The target is a DUF4352 domain-containing protein from Rhodococcus.

Target sequence: MRDGKFEFVVHSWDGTTAQLSVTNISDRPYSLAMSSQYLFDEQGRKFEPEFDWTSDLAFADLNPGQTVSGALTYILSGAVGDHLELHDSMFSGGVDVKLN

Starting minibinder: SPKVSLVMNWIAERGGNFSDSDIRFLKALLRFIEENRLTSPEYRQLAARLREVIRDYEEAKRRAQ

Backbone model:
Amino acid sequence: MRDGKFEFVVHSWDGTTAQLSVTNISDRPYSLAMSSQYLFDEQGRKFEPEFDWTSDLAFADLNPGQTVSGALTYILSGAVGDHLELHDSMFSGGVDVKLN
Amino acid sequence: SPKVSLVMNWIAERGGNFSDSDIRFLKALLRFIEENRLTSPEYRQLAARLREVIRDYEEAKRRAQ
């Protein structure tokens, strides 16, 4: 899925953790942080990813054509994940990636 | 540490334009540094910067109300 500057590919979802890749498909360098990568459950509740200093998705600088891969983990406390809403900036509308 | 440099650069590039989600994430990083006792000079510098950014954001948000 594409969001102007980035292409997102979700490789797996195990109920709490998504493994994904982010590619800069633009012609300029951009930074990525995990803070805007939301999960929505089947009831429409929004979850932010758990802080994980070891994830390569926590912070990354991406030159044109570069890809970073890593994990986003969510604490759902019994909720069932429905989709991710993935953003290339805090001002973008994001792109939805269905998890089921 | 390359990760500390990435965070410092990201903070500088944001230029004070942080969302509430960004600040919650920076607070979580600060807590991680403190709880794991990461006290090298590089981490001390990062922690100090995080405290400044969080304080400035919260003051600016209060003034905008």

Every structure and every effect on binding described here was predicted by computer, not measured.

## Trial 1: A hydroxyl at position 25

The swap F25->Y, in the binder's second helix, came out behind the starting design in the prediction. F25 had rested against the target's S35, F51, A58 and F59, a mostly nonpolar patch where a hydroxyl may be costly to bury. The model could not place the variant reliably. The starting design remained the parent, the running best on which each new variant was built.

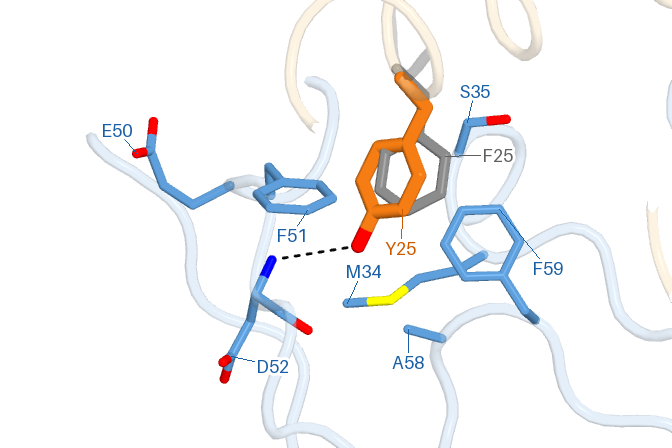
F25->Y, with the old side chain in gray, the new one in orange, and target residues including S35, F51 and F59 in blue. Each close-up shows one of several predicted models, with close polar atoms joined by dashes; some don't hold up in repeat predictions, and the text doesn't count them.

## Trial 2: Alanine at position 6

L6->A, in the first helix, made the design far more likely to bind, by the model. Leucine had touched the target's F59 and D61, whereas alanine touched F59 and A60. The binder's N9 gained a hydrogen bond to target D61 and its W10 reached target S31, although its F25 lost target F59. The smaller side chain probably let the helix settle against this strand. This variant became the parent.

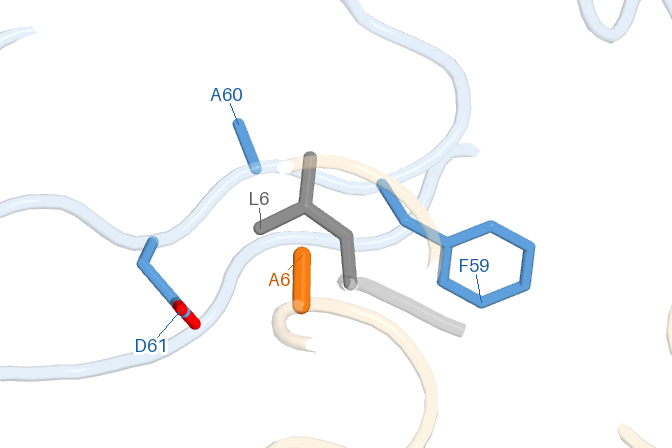
L6->A beside the target's F59, A60 and D61.

## Trial 3: Two phenylalanines turned polar

F18->H/F25->E fell far behind the parent in the prediction, with no dependable bound arrangement. The binder's F18, in a loop, had only grazed target M90, while its F25 lay against the target's M34, S35, E48, P49 and F51. Putting a negative charge near target E48 and those nonpolar side chains is a likely cause, but neither swap was tested alone.

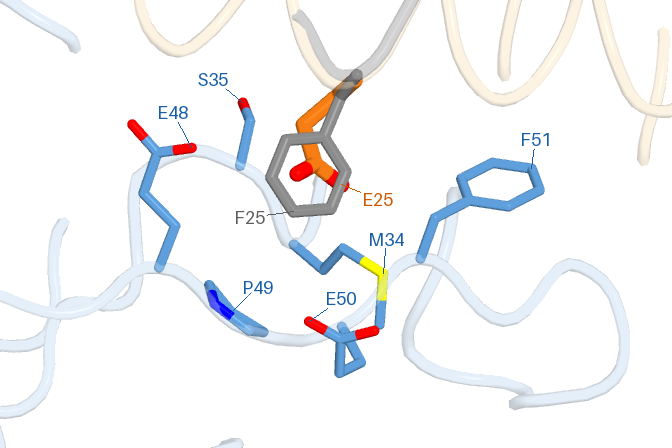
F25->E laid onto the parent's pose, near the target's M34, E48 and F51.

## Trial 4: Tryptophan at position 6

With A6->W, the model judged binding far less likely and could not settle on a complex. Alanine had fitted against the target's F59 and A60. Since it did much better than both leucine and tryptophan, this spot appears to have little room for a side chain.

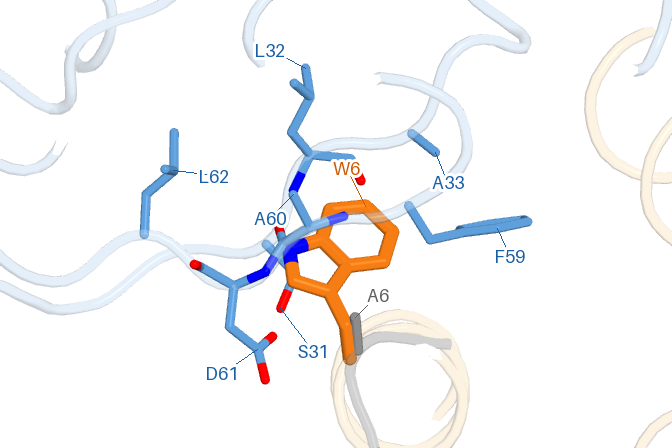
A6->W laid onto the parent's pose, with target residues including L32, F59 and A60.

## Trial 5: An extra carbon at position 7

V7->I came out behind in the prediction. Like valine, isoleucine touched the target's W53 and F59, and the binder's F25 now reached W53 too. However, binder A6 lost target A60, and binder N9 lost its hydrogen bond and packing with target D61. The added bulk may have nudged the first helix off the strand, and the parent kept its valine.

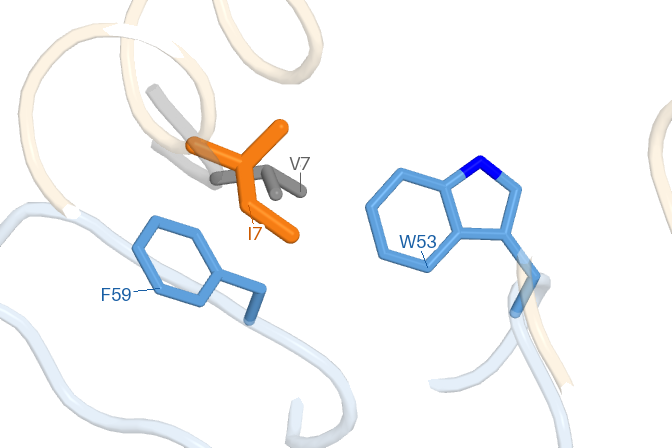
V7->I next to the target's W53 and F59.

## Trial 6: Swaps in the second and third helices

F25->M/Y43->F came out ahead in the prediction. At binder position 25, methionine kept the target's M34 and S35 and exchanged E48, P49 and F51 for A33 and F59. At position 43, phenylalanine lay against target W53, to which tyrosine had made a hydrogen bond. The binder's V4 also reached target W53 and its L29 reached target F59, while its S21 lost a hydrogen bond to the backbone of target S35.

A flexible methionine and a less polar ring may both suit this hydrophobic surface, though their effects cannot be separated. Both were carried forward.

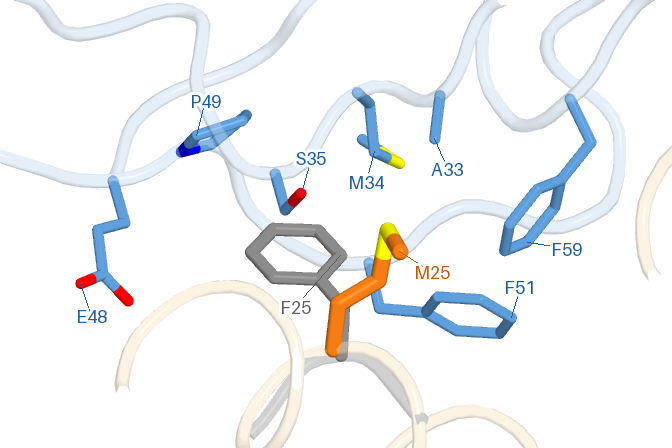
F25->M among target residues including A33, M34, S35, F51 and F59.

## Trial 7: Histidine at position 24

R24->H left the design far less likely to bind, by the model. Arginine had formed a salt bridge with target E48, which the shorter, mostly neutral histidine hardly reached. Losing that charge pair probably drove the result. The binder's A6, N9 and S21 also lost some packing, and new contacts from its M25 and L26 to the target's F51 and F59, respectively, did not compensate.

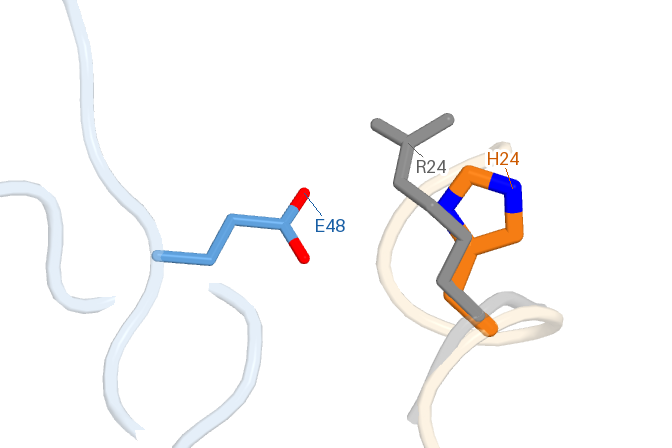
R24->H opposite the target's E48.

## Trial 8: Methionine at position 29

The prediction put L29->M far behind the parent. Methionine touched the same target rings as leucine, F51, W53 and F59, and the only contact lost was between binder M25 and target A33. The contacts do not explain so large a drop, though leucine's branched shape may fit these rings better.

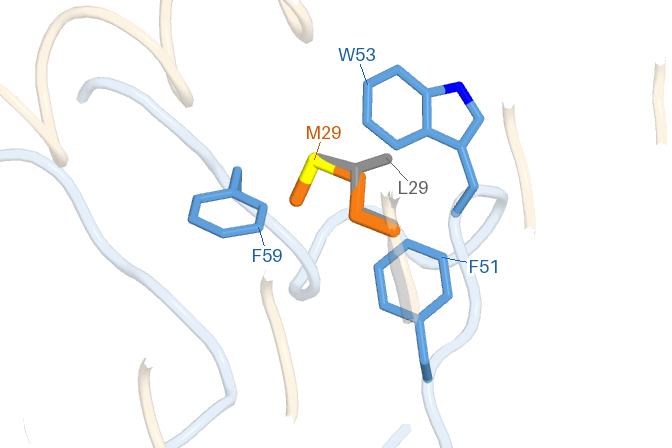
L29->M with the target's F51, W53 and F59.

## Trial 9: An acid and a ring in the second helix

S21->D/M25->F was far less likely to bind than the parent, by the model. Aspartate kept serine's hydrogen bond to target Y38 but lost its packing against the target's Y38 and E48. Phenylalanine held on to the target's A33 and F59 and gained F51, giving up M34 and S35.

The first helix loosened too: binder V4 left target W53, binder A6 left target A60, and binder N9 lost its hydrogen bond to target D61. Repulsion from target E48, the rigid ring, or both could be responsible.

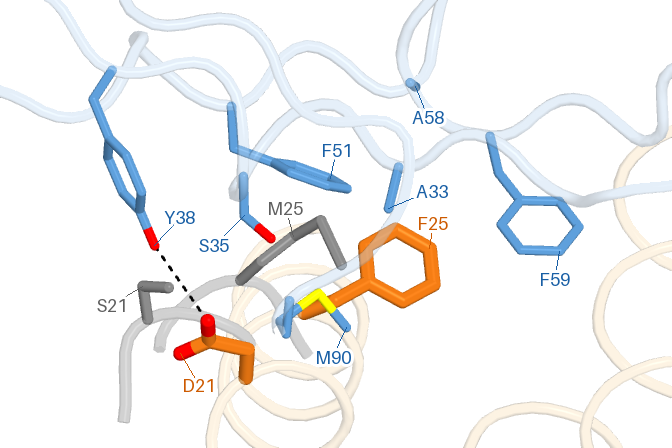
S21->D/M25->F with target residues including S35, Y38, F51 and F59.

## Trial 10: Positions 22 and 43

D22->H/F43->M finished far behind in the prediction, and its placement on the target was uncertain. In the parent, D22 had hydrogen-bonded to target S35 and F43 had leaned on target W53. Histidine may not reproduce the short carboxylate's geometry, and methionine has no ring to offer a tryptophan. Either change could have mattered.

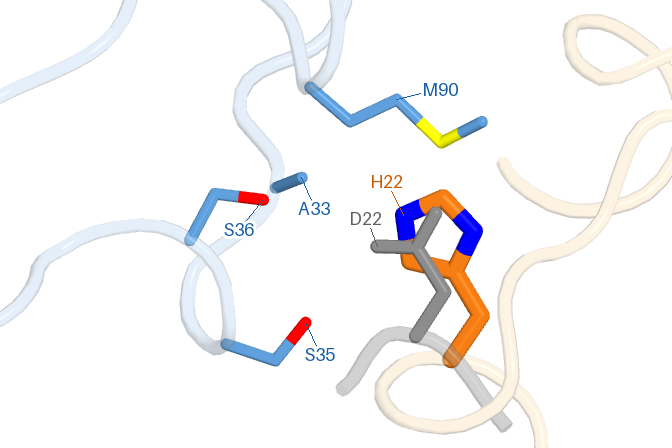
D22->H near the target's A33, S35, S36 and M90.

## Trial 11: Histidine and arginine in the second helix

By the model, S21->H/M25->R made binding far less likely, and no trustworthy complex emerged. The binder's S21 had hydrogen-bonded to target Y38, and its M25 had nestled among the target's A33, M34, S35 and F59. Arginine would bring a charge into that largely nonpolar patch, and histidine might crowd serine's spot, but the trial cannot tell these apart.

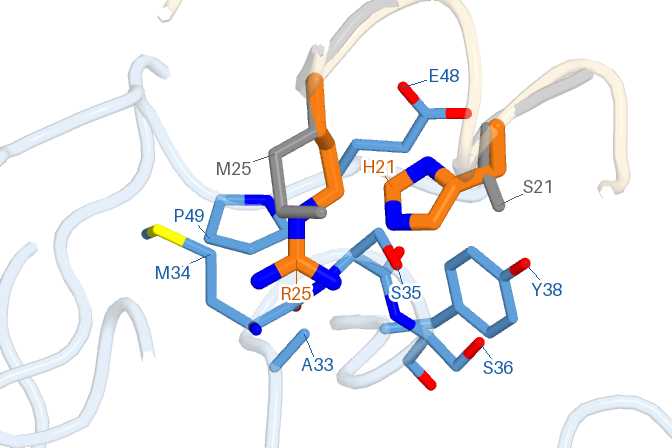
S21->H/M25->R laid onto the parent's pose, near the target's A33, M34, S35, Y38 and E48.

## Trial 12: Glutamine at position 3

K3->Q landed far behind the parent in the prediction. Lysine had lain along target W53 and hydrogen-bonded to the backbone of the target's W53 and S55, whereas the variant could not be positioned with confidence. A long nonpolar stem ending in a charged amine seems well matched to this loop. Glutamine can also donate hydrogen bonds, but it is shorter and neutral.

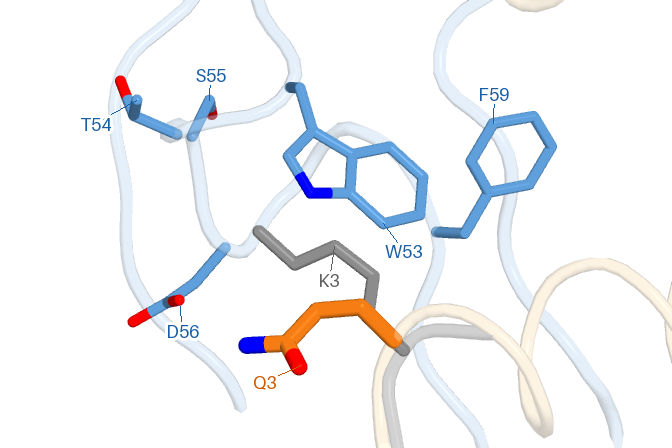
K3->Q laid onto the parent's pose, beside the target's W53, T54, S55 and D56.

## Trial 13: Positions 7 and 17

V7->A/N17->W made the design more likely to bind, by the model. Alanine kept target F59 and let go of target W53. In the binder's loop, tryptophan only brushed target M90, as asparagine had. Binder W10 gained target L32, and binder M25 gained target F51. The binder's S21 moved its hydrogen bond from target Y38 to the backbone of target S36 and lost touch with target E48.

A smaller residue at position 7 may let the helices seat better, which would agree with the isoleucine result, but a contribution from W17 cannot be excluded. Both swaps entered the parent.

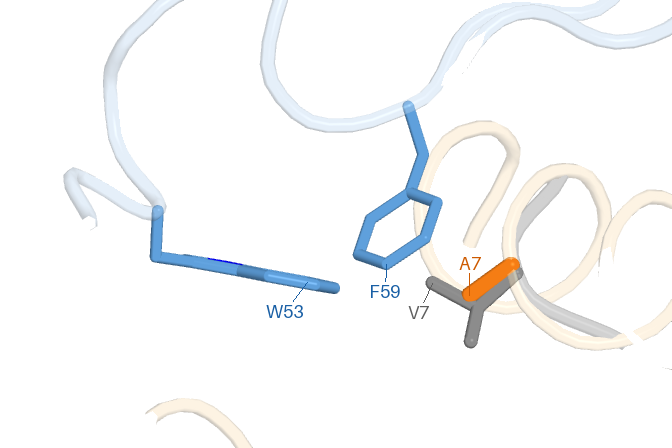
V7->A next to the target's W53 and F59.

## Trial 14: Aspartate alone at position 21

On its own, S21->D came out far behind in the prediction, without a reliable binding geometry. Serine had hydrogen-bonded to the backbone of target S36 and touched target Y38. Aspartate cannot donate a hydrogen bond as serine can, and it would put a negative charge near target E48. This suggests that it also contributed to the drop in trial 9.

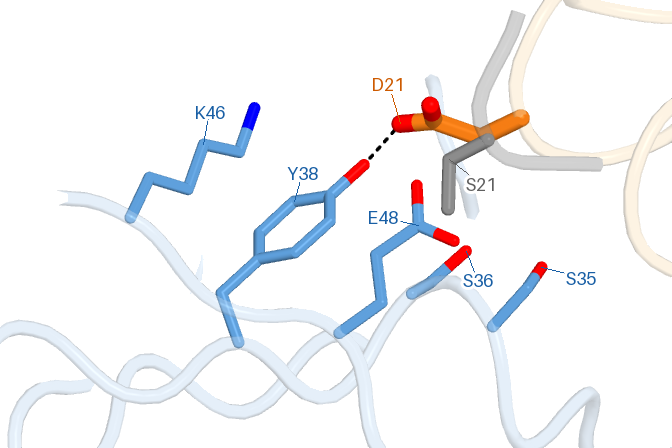
S21->D with the target's S35, S36, Y38, K46 and E48.

## Trial 15: Two hydrophobic swaps in the first helix

The model rated K3->F/A6->V far less likely to bind and found no convincing placement for it. Phenylalanine cannot make lysine's hydrogen bonds to the backbone of the target's W53 and S55, and valine adds bulk where alanine had met the target's F59 and A60. Earlier single swaps showed both positions to be sensitive, so either could explain the result.

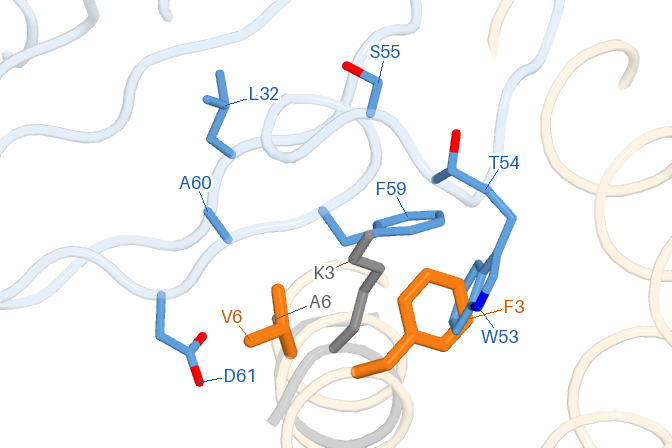
K3->F/A6->V laid onto the parent's pose, near the target's W53, S55, F59 and A60.

## Trial 16: Positions 22 and 32

D22->K/F32->T trailed far behind the parent in the prediction, and how it would sit on the target was unclear. Lysine reversed the charge of the residue that had hydrogen-bonded to target S35. Threonine removed a ring that had rested on the target's F51 and W53. Both are plausible costs, and neither was isolated.

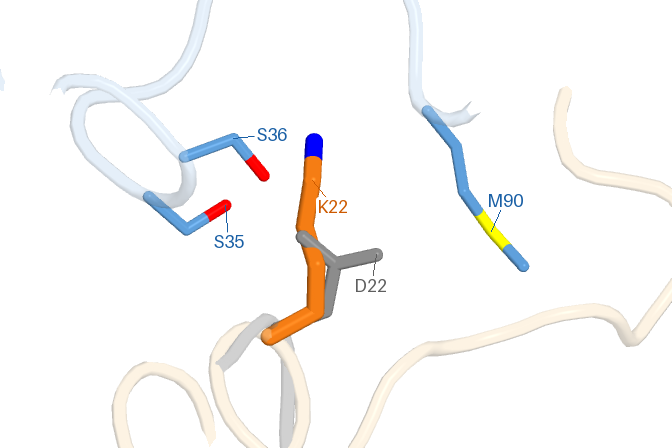
D22->K laid onto the parent's pose, beside the target's S35, S36 and M90.

## The resulting design

The best design overall was the variant from trial 13. It carried L6->A/V7->A/N17->W/F25->M/Y43->F and came out far ahead of the starting design in the prediction, with a confidently modelled interface.

Final sequence: SPKVSAAMNWIAERGGWFSDSDIRMLKALLRFIEENRLTSPEFRQLAARLREVIRDYEEAKRRAQ

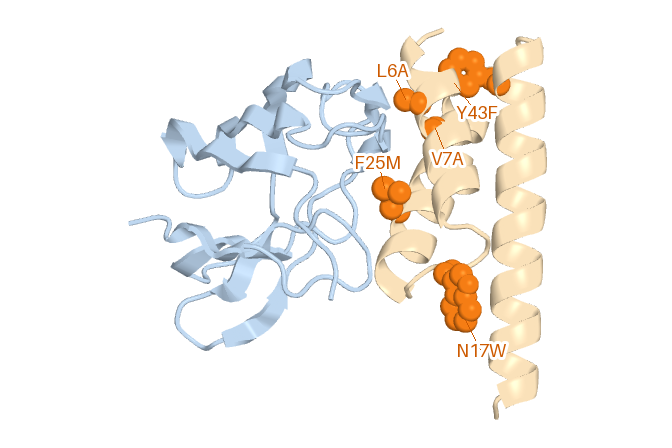
The whole final complex, with the target in pale blue, the binder in pale orange, and side chains that differ from the start as orange spheres.

## What this target wants from a binder

The predictions favor a hydrophobic face over the target's F51, W53 and F59, supplied largely by the binder's W10, M25, A28, L29, F32 and F43. Shape seems to count, since leucine did far better than methionine at position 29. Position 25 appears to need a nonpolar side chain, although methionine's gain there came together with F43.

Along the target's F59 to D61 strand, the predictions favor small residues: alanine at binder position 6 and, less certainly, at 7. These seem to leave room for the binder's N9 to hydrogen-bond with target D61 and for its W10 to reach the target's S31 and L32.

Around that core, they favor specific polar partners: lysine at binder position 3 for the backbone of the target's W53 and S55, arginine at 24 for target E48, and a small, neutral serine at 21 beside the target's S36 and Y38. Aspartate at 22, which bonds to target S35, probably belongs with them, though it was only changed in paired swaps.

The changes to avoid, by the model, are bulk at binder positions 6 and 7, polar or charged groups at 25, an acid at 21, and the loss of the long, positively charged side chains at 3 and 24.